Side-chain substitutions in an antibody against RNA polymerase subunit epsilon

A tyrosine on a helix of the DNA-directed RNA polymerase subunit epsilon from Bacillales was the most distinctive residue of the site considered here. In the starting model, loops from both chains of an antibody Fv gathered around it. All structures and effects on binding described below were computed and, however plausible, were never measured.

The target had this sequence: MIYKVLYQELAKEVPVRERTQAMYVEAETERRVREKLANKGFNIEYIQVLNEDHLAYEQQSEDYQVENL

The starting antibody had these chains: VH: EVQLVESGPALVKPTQTLTLTCSFSGFSLSSKGMGISWIRQPPGKALEWLALIPLAKTPDYITYSSSLKTRLTISKDTSKSQVVLTMTNMDPVDTATYYCARTSRDKTIGIEIIDLWGRGTLVTVSS VL: QPVLTQPPSASGTPGQRVTISCSGSSSNSNSILASWYQQVPGTAPKLLIYGLRFRASGVPDRFSGSKSATSASLAISGLQSEDEADYYCAAEDSNYPLYWVFGGGTKLTVL

This is the structural model for those sequences.
């Protein structure tokens, strides 16, 4: 399954809302998504599984790319 | 400057078809993630989302409220910068202010947002 | 179809902090990815907050958004008489893209 993840990097400087980013993660469950990201220093704001219709819509973006974790 | 203006009849008889036009300006018709939504609000009641049409040349997802989808049709004429909503079989309970609104995609977090609203047009369905 | 539930009313005095909640009908859902709208009586709604926490352009920082495990919240700090309005949460359906649902609205009275 593909998950859309909204997150901020907790590292270093200033963790501000303006620095929230999105990524796409392949995993079997939401728990597995959190496990794959556990050591990346992210604050996870939101996770959503993309069903077939949502995934097809998101894939129309030129910036769509599944993270290689 | 960005503008959205609703136009259509102020009074409709029961069973008639309502046709509303949203005329818009000040933003690109070909931008990805740009769309027009229709939302209504009966007097003194809550907002109810009706439909959305993407404005891009390759729109894939026209969406309708599930409870009203058999009565609604949304279309666009990009050469006129207009979106048209039709709603069949009008009933007095459909009396409401009808808004068109811009939907845009925030590139940073990749979500669609209803970000700008027209002034709305009151449509009364006689009893 | 998902339902977004808001308290029908809220109140506060000038200078106070008021919080308005928005909860979805939830079985397997995470928190709602909410947007918040202000509607002054007789006017069209205005976007305040989107994506849970992002303020729209020109919105004062006394308006803020947050979430919990089951709901989203709008907070208004330093309440002012001009904040008297109806407030709506909205969210895109988690199972169907480009499909919006609005909450029932909260009438905020400034005493």
């Amino acid at each position: 399954m593909i998950y859309k993840v909204l997150y901020q990097e907790l590292a270093k400087e200033v963790p501000v809302r303006e620095r929230t980013q999105a990524m796409y993660v392949e995993a079997e469950t939401e728990r597995r998504v959190r496990e794959k990201l556990a050591n990346k220093g992210f604050n996870i704001e939101y996770i959503q599984v993309l069903n077939e219709d949502h995934l097809a819509y998101e894939q129309q973006s030129e910036d769509y790319q599944v993270e290689n974790l | 400057e960005v503008q959205l203006v609703e136009s259509g009849p102020a009074l409709v008889k029961p069973t008639q078809t309502l046709t509303l036009t949203c005329s818009f300006s000040g933003f690109s018709l070909s931008s990805k993630g740009m769309g027009i939504s229709w939302i209504r609000q009966p007097p003194g009641k809550a907002l109810e989302w009706l439909a959305l049409i993407p404005l891009a040349k390759t729109p894939d997802y026209i969406t309708y409220s599930s409870s009203l989808k058999t009565r609604l049709t949304i279309s666009k004429d990009t050469s006129k910068s207009q979106v048209v909503l039709t709603m069949t079989n009008m009933d007095p309970v459909d009396t409401a202010t009808y808004y068109c609104a811009r939907t845009s995609r925030d590139k940073t977090i990749g979500i669609e947002i209803i970000d700008l609203w027209g002034r709305g047009t009151l449509v009364t369905v006689s009893s | 179809q998902p339902v977004l539930t808001q308290p029908p009313s809220a109140s506060g005095t000038p200078g106070q902090r008021v919080t308005i909640s928005c909860s979805g009908s939830s079985s397997n859902s995470n928190s709602i990815l909410a947007s918040w709208y202000q509607q002054v009586p007789g006017t069209a709604p205005k976007l305040l907050i989107y994506g849970l926490r992002f303020r729209a352009s020109g919105v004062p920082d006394r308006f803020s958004g947050s979430k919990s495990a089951t709901s989203a919240s709008l907070a208004i700090s330093g309440l002012q008489s001009e904040d008297e309005a109806d407030y709506y949460c909205a969210a895109e359906d988690s199972n169907y893209p480009l499909y919006w649902v609005f909450g029932g609205g909260t009438k905020l009275t400034v005493l």

Residues are numbered sequentially along each chain, without an antibody numbering scheme. The tyrosine, target Y57, lay against heavy-chain Y61 and E112 and light-chain P97 and L98. Elsewhere, CDR-H3 reached target K4 on a strand and target T20 in a loop, while the light chain covered target strand residues L6, E45, Y46 and Q48. Each candidate carried one substitution in the best design so far, called the incumbent, and was compared with it.

Predicted affinity after light-chain F54N stood above that of the incumbent, which was still the starting design. The phenylalanine, in CDR-L2, had rested against target T20, whereas the asparagine formed a hydrogen bond with it. A small amide probably suited this polar loop better than an aromatic ring did. A salt bridge between heavy-chain K32 and target E62 disappeared in the same model, but the substitution was carried forward.

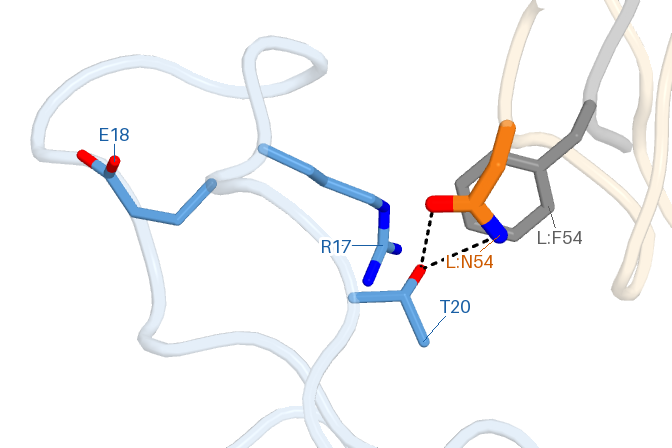
Light-chain F54N is shown near target R17, E18 and T20, with the old side chain in gray, the new one in orange and target residues in blue. Here and below, any dashes link polar atoms that lie close in one sampled model; some don't hold up in repeat predictions, and the text doesn't count them.

The binder bearing heavy-chain G33K was predicted to perform like the incumbent. This CDR-H1 glycine had only grazed target Y57, and the much longer lysine merely brushed target Y57 and Q60. The added length and charge apparently found no firm partner, and the glycine was retained.

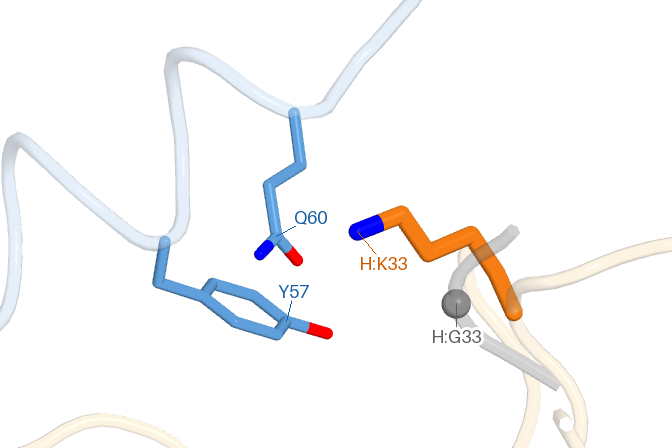
Heavy-chain G33K is shown with target Y57 and Q60.

Heavy-chain E112G was expected to leave the antibody less able to bind the target. The glutamate, in CDR-H3, had both lain against target Y57 and hydrogen-bonded to it. With glycine, the complex could not be modelled reliably, so the new contacts were unknown. Loss of the interaction with the tyrosine was a reasonable explanation, and glycine may also have loosened the loop. The incumbent stayed.

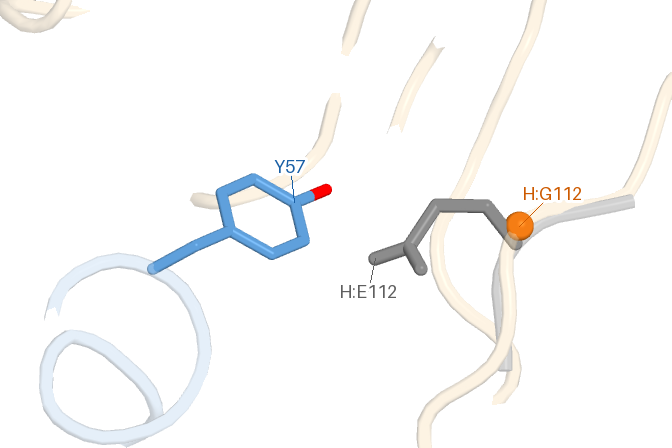
Heavy-chain E112G is shown beside target Y57.

Modelled in complex with the target, the light-chain L98M candidate seemed no different as a binder. Leucine and methionine at this CDR-L3 position both leaned on target Y57, suggesting that either nonpolar side chain could supply the surface. Heavy-chain Y61 gained a hydrogen bond to the backbone of target D53, without evident benefit. The leucine was kept.

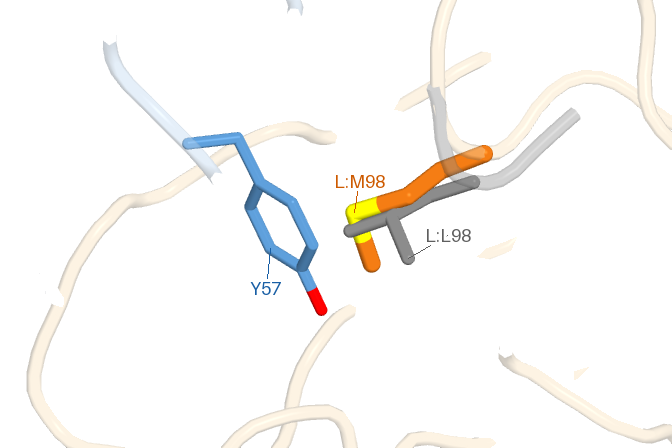
Light-chain L98M is shown beside target Y57.

Computed affinity after heavy-chain G110L exceeded that of the incumbent. This CDR-H3 glycine had used its backbone to hydrogen-bond to target K4. Leucine preserved that bond and laid its side chain against target strand residues A22 and Y24, whose methyl group and aromatic ring are natural partners for a hydrocarbon.

Nearby, heavy-chain T108 came to rest against target Q21 and formed a backbone-to-backbone hydrogen bond with target A22. The leucine probably filled unused space and helped seat the loop along the strand, outweighing any cost from a new approach between two positive residues, light-chain R55 and target R17. This candidate became the incumbent.

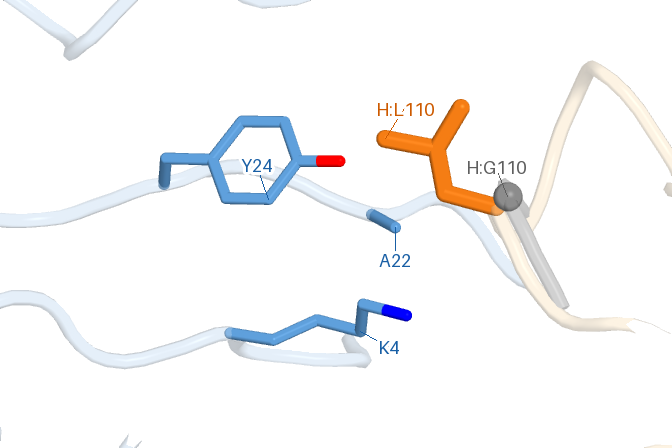
Heavy-chain G110L is shown with target K4, A22 and Y24.

The antibody carrying light-chain N95D matched the incumbent in the predictions. This CDR-L3 residue hydrogen-bonded to target N51 through its own backbone, and aspartate did the same. A bond made by the main chain can survive a change of side chain, which probably explained why the negative charge mattered little. The asparagine remained.

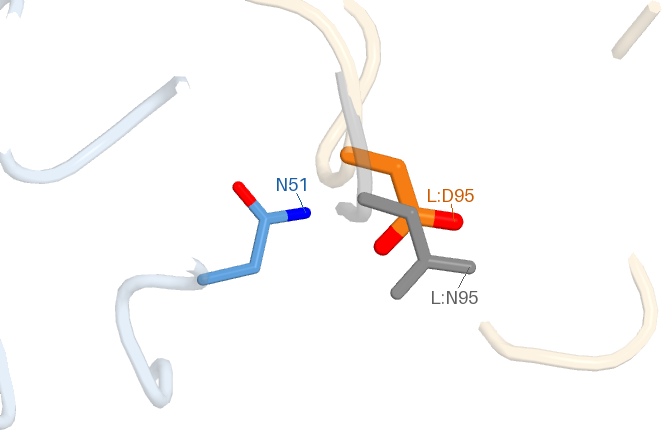
Light-chain N95D is shown beside target N51.

Heavy-chain E112F was predicted to leave the antibody far less able to bind. Phenylalanine still pressed against target Y57 from CDR-H3, but it could not make the glutamate's hydrogen bond. The surroundings changed as well: light-chain P97 lost its contact with target Y57, and heavy-chain Y61 lost its contact with target Q60.

A new hydrogen bond from heavy-chain R105 to target S61 and a contact between light-chain L52 and target E45 did not compensate. Taken with the glycine candidate, this suggested that the position needed a polar partner for the tyrosine, and that a bulky ring also disturbed its neighbours. The glutamate was kept.

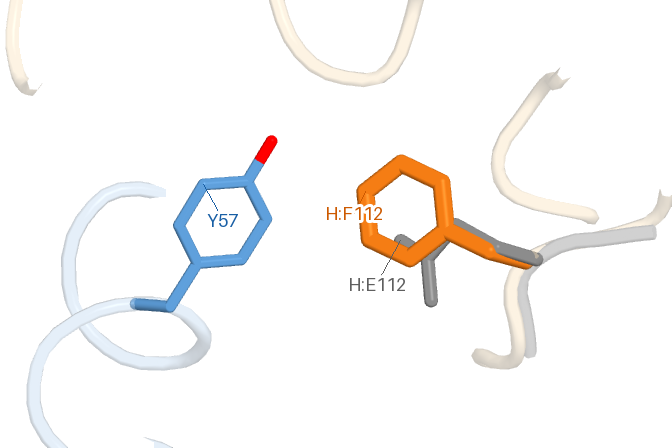
Heavy-chain E112F is shown beside target Y57.

The heavy-chain K32R candidate, once modelled, appeared to bind about as well as the incumbent. By this stage the CDR-H1 lysine made only a glancing contact with target Q60, and arginine found no lasting partner. Light-chain L52 again met target E45. Exchanging positive side chains at the rim of the interface seemed to matter little, and the lysine stayed.

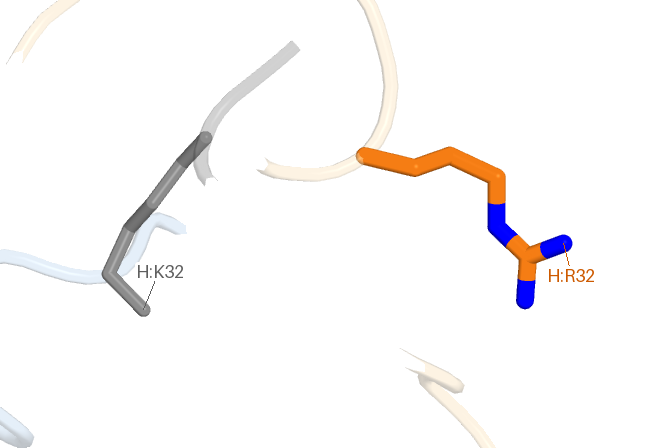
Heavy-chain K32R is shown with the old binder laid onto the new pose and no target residue near enough to be drawn.

Predicted affinity after heavy-chain R105S fell below that of the incumbent. The arginine had reached from CDR-H3 to form a salt bridge with target E58 on the helix and a hydrogen bond with target Y24 on a strand. The short serine made no consistent contact with the target.

The substitution did remove a positive charge from beside target K4, and light-chain R55 no longer lay close to target R17. The arginine's favorable interactions were therefore probably worth more than relief from these like-charge pairings. The arginine was retained.

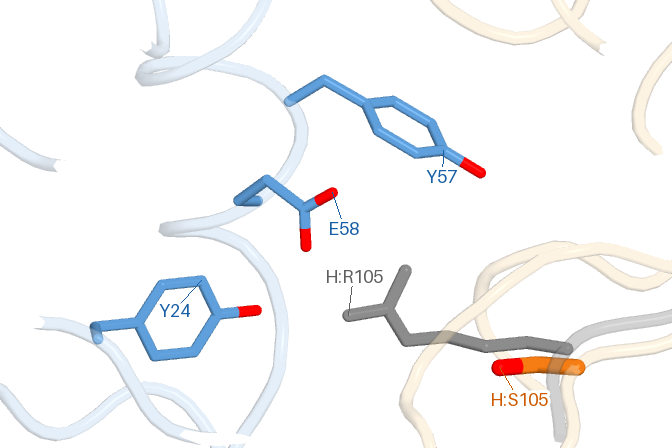
Heavy-chain R105S is shown with target Y24, Y57 and E58.

The binder bearing heavy-chain T108R outperformed the incumbent in the calculations. Arginine kept both the threonine's contact with target Q21 and its main-chain hydrogen bond with target A22. In addition, it lay along target T20 and hydrogen-bonded to that residue's backbone, while light-chain L52 gained contact with target E45.

Arginine has a long aliphatic stem ending in hydrogen-bond donors, which suit exposed backbone carbonyls. That combination probably extended the hold of CDR-H3 from the strand into the adjoining loop. The substitution joined light-chain F54N and heavy-chain G110L in the incumbent.

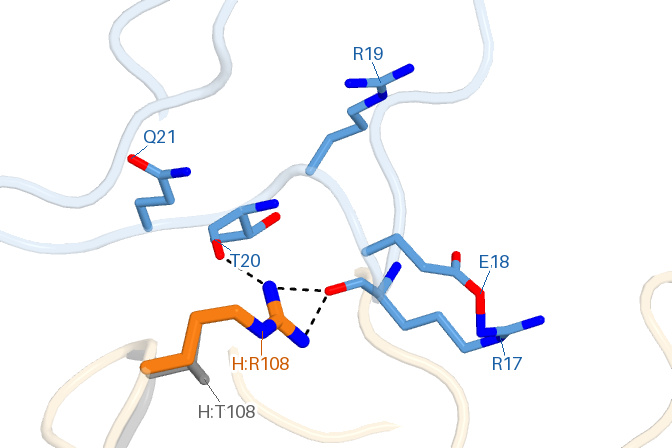
Heavy-chain T108R is shown with the target segment from R17 to Q21.

Heavy-chain Y61K was expected to leave the antibody about as able to bind as before. The CDR-H2 tyrosine had rested on target Y57 and Q60, whereas lysine made no persistent contact. The contacts alone did not explain why this loss was tolerated, although it suggested that not every neighbour of target Y57 contributed much. The incumbent was unchanged.

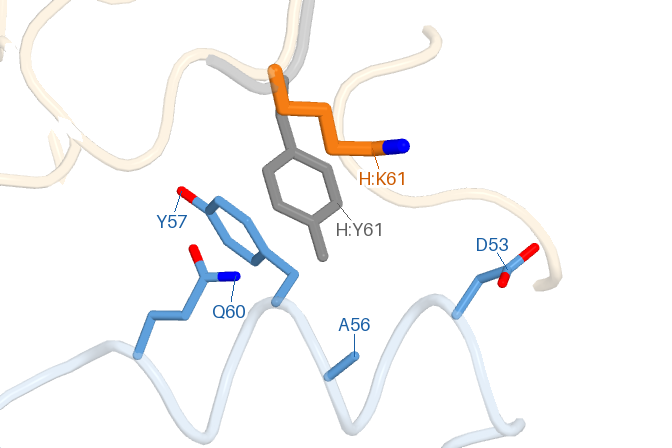
Heavy-chain Y61K is shown with target D53, A56, Y57 and Q60.

In its modelled complex, the heavy-chain Y61W candidate seemed neither a stronger nor a weaker binder. Where tyrosine had touched target Y57 and Q60, tryptophan covered target A56 and Y57 and hydrogen-bonded to target Q60. Since neither losing contacts nor adding them altered the outcome, this position appeared permissive. The tyrosine was kept.

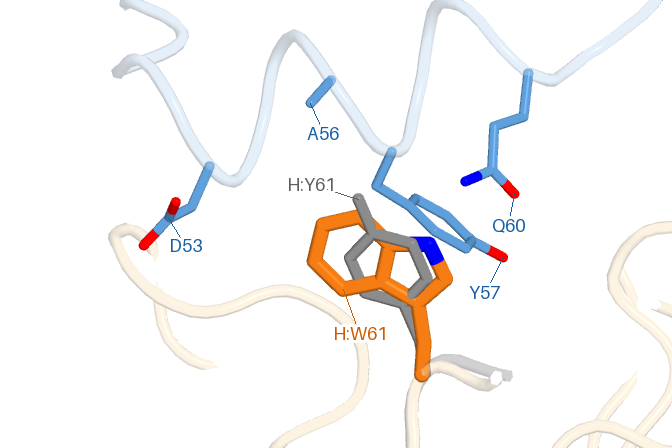
Heavy-chain Y61W is shown with target D53, A56, Y57 and Q60.

Computed affinity after heavy-chain R108S stood below that of the incumbent. Serine preserved the main-chain bond with target A22, but gave up the packing against target T20 and Q21 and the hydrogen bond to the T20 backbone. Light-chain Y50 gained a hydrogen bond to target R19, and light-chain N54 settled against the same residue, without making up the difference. Threonine, serine and arginine all made the main-chain bond, so the advantage of arginine most likely lay in the reach of its side chain. It stayed in place.

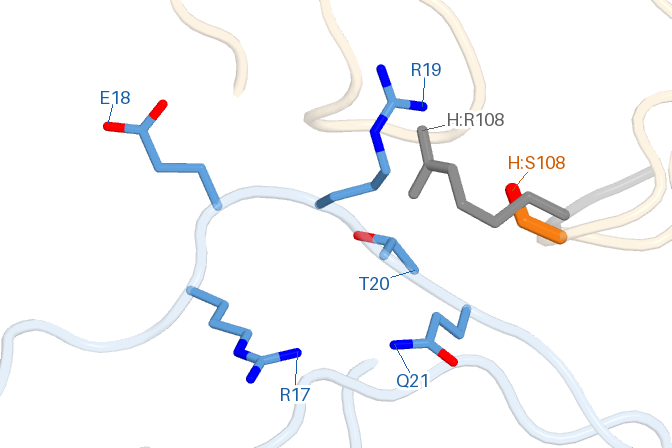
Heavy-chain R108S is shown with the target segment from R17 to Q21.

The antibody carrying light-chain S31R was predicted to perform much like the incumbent. The CDR-L1 serine had only skimmed target Y46, while arginine formed a salt bridge with target E30. An ion pair at the edge of an interface often gains little over contact with water, and it restricts a flexible side chain, which may have been the case here. The substitution was not adopted.

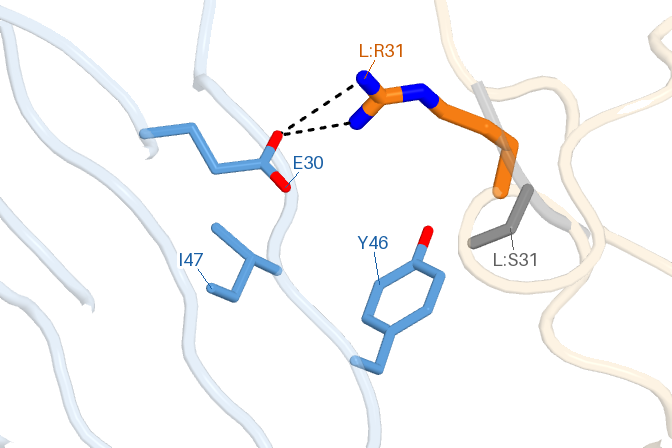
Light-chain S31R is shown with target E30, Y46 and I47.

Light-chain N95R was computed to leave the antibody about equally able to bind the target. Arginine made the same backbone hydrogen bond to target N51 as asparagine and aspartate had. Neutral, negative and positive side chains had thus fared alike, consistent with a position that acted through its main chain. The asparagine was retained.

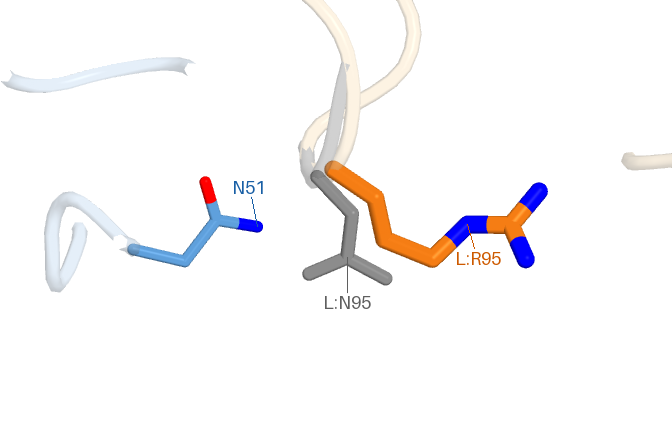
Light-chain N95R is shown beside target N51.

The best design overall combined light-chain F54N with heavy-chain T108R/G110L. It was predicted to bind far better than the starting antibody, although its interface was modelled with only moderate confidence.

Its chains were as follows: VH: EVQLVESGPALVKPTQTLTLTCSFSGFSLSSKGMGISWIRQPPGKALEWLALIPLAKTPDYITYSSSLKTRLTISKDTSKSQVVLTMTNMDPVDTATYYCARTSRDKRILIEIIDLWGRGTLVTVSS VL: QPVLTQPPSASGTPGQRVTISCSGSSSNSNSILASWYQQVPGTAPKLLIYGLRNRASGVPDRFSGSKSATSASLAISGLQSEDEADYYCAAEDSNYPLYWVFGGGTKLTVL

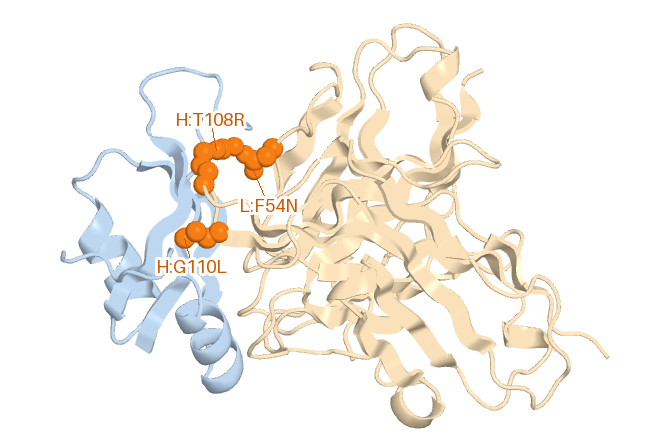
The whole final complex is shown with the target in pale blue, the binder in pale orange and the side chains that differ from the start as orange spheres.

Against this target, the predictions favored an interface carried chiefly by CDR-H3. They favored glutamate at heavy-chain 112 to hydrogen-bond to target Y57, and arginine at heavy-chain 105 to span target E58 and Y24. Along the strand and loop, they favored a nonpolar leucine at heavy-chain 110 against target A22 and Y24, a long hydrogen-bond donor such as arginine at heavy-chain 108, and a small polar asparagine at light-chain 54, the latter two both engaging target T20.

The substitutions tried at heavy-chain 32, 33 and 61 and light-chain 31, 95 and 98 offered no clear predicted gain, even when they added a hydrogen bond or salt bridge. The changes to avoid, by these predictions, were shortening heavy-chain R105 or R108 to serine and removing the polar side chain of heavy-chain E112, above all in exchange for a bulky nonpolar ring.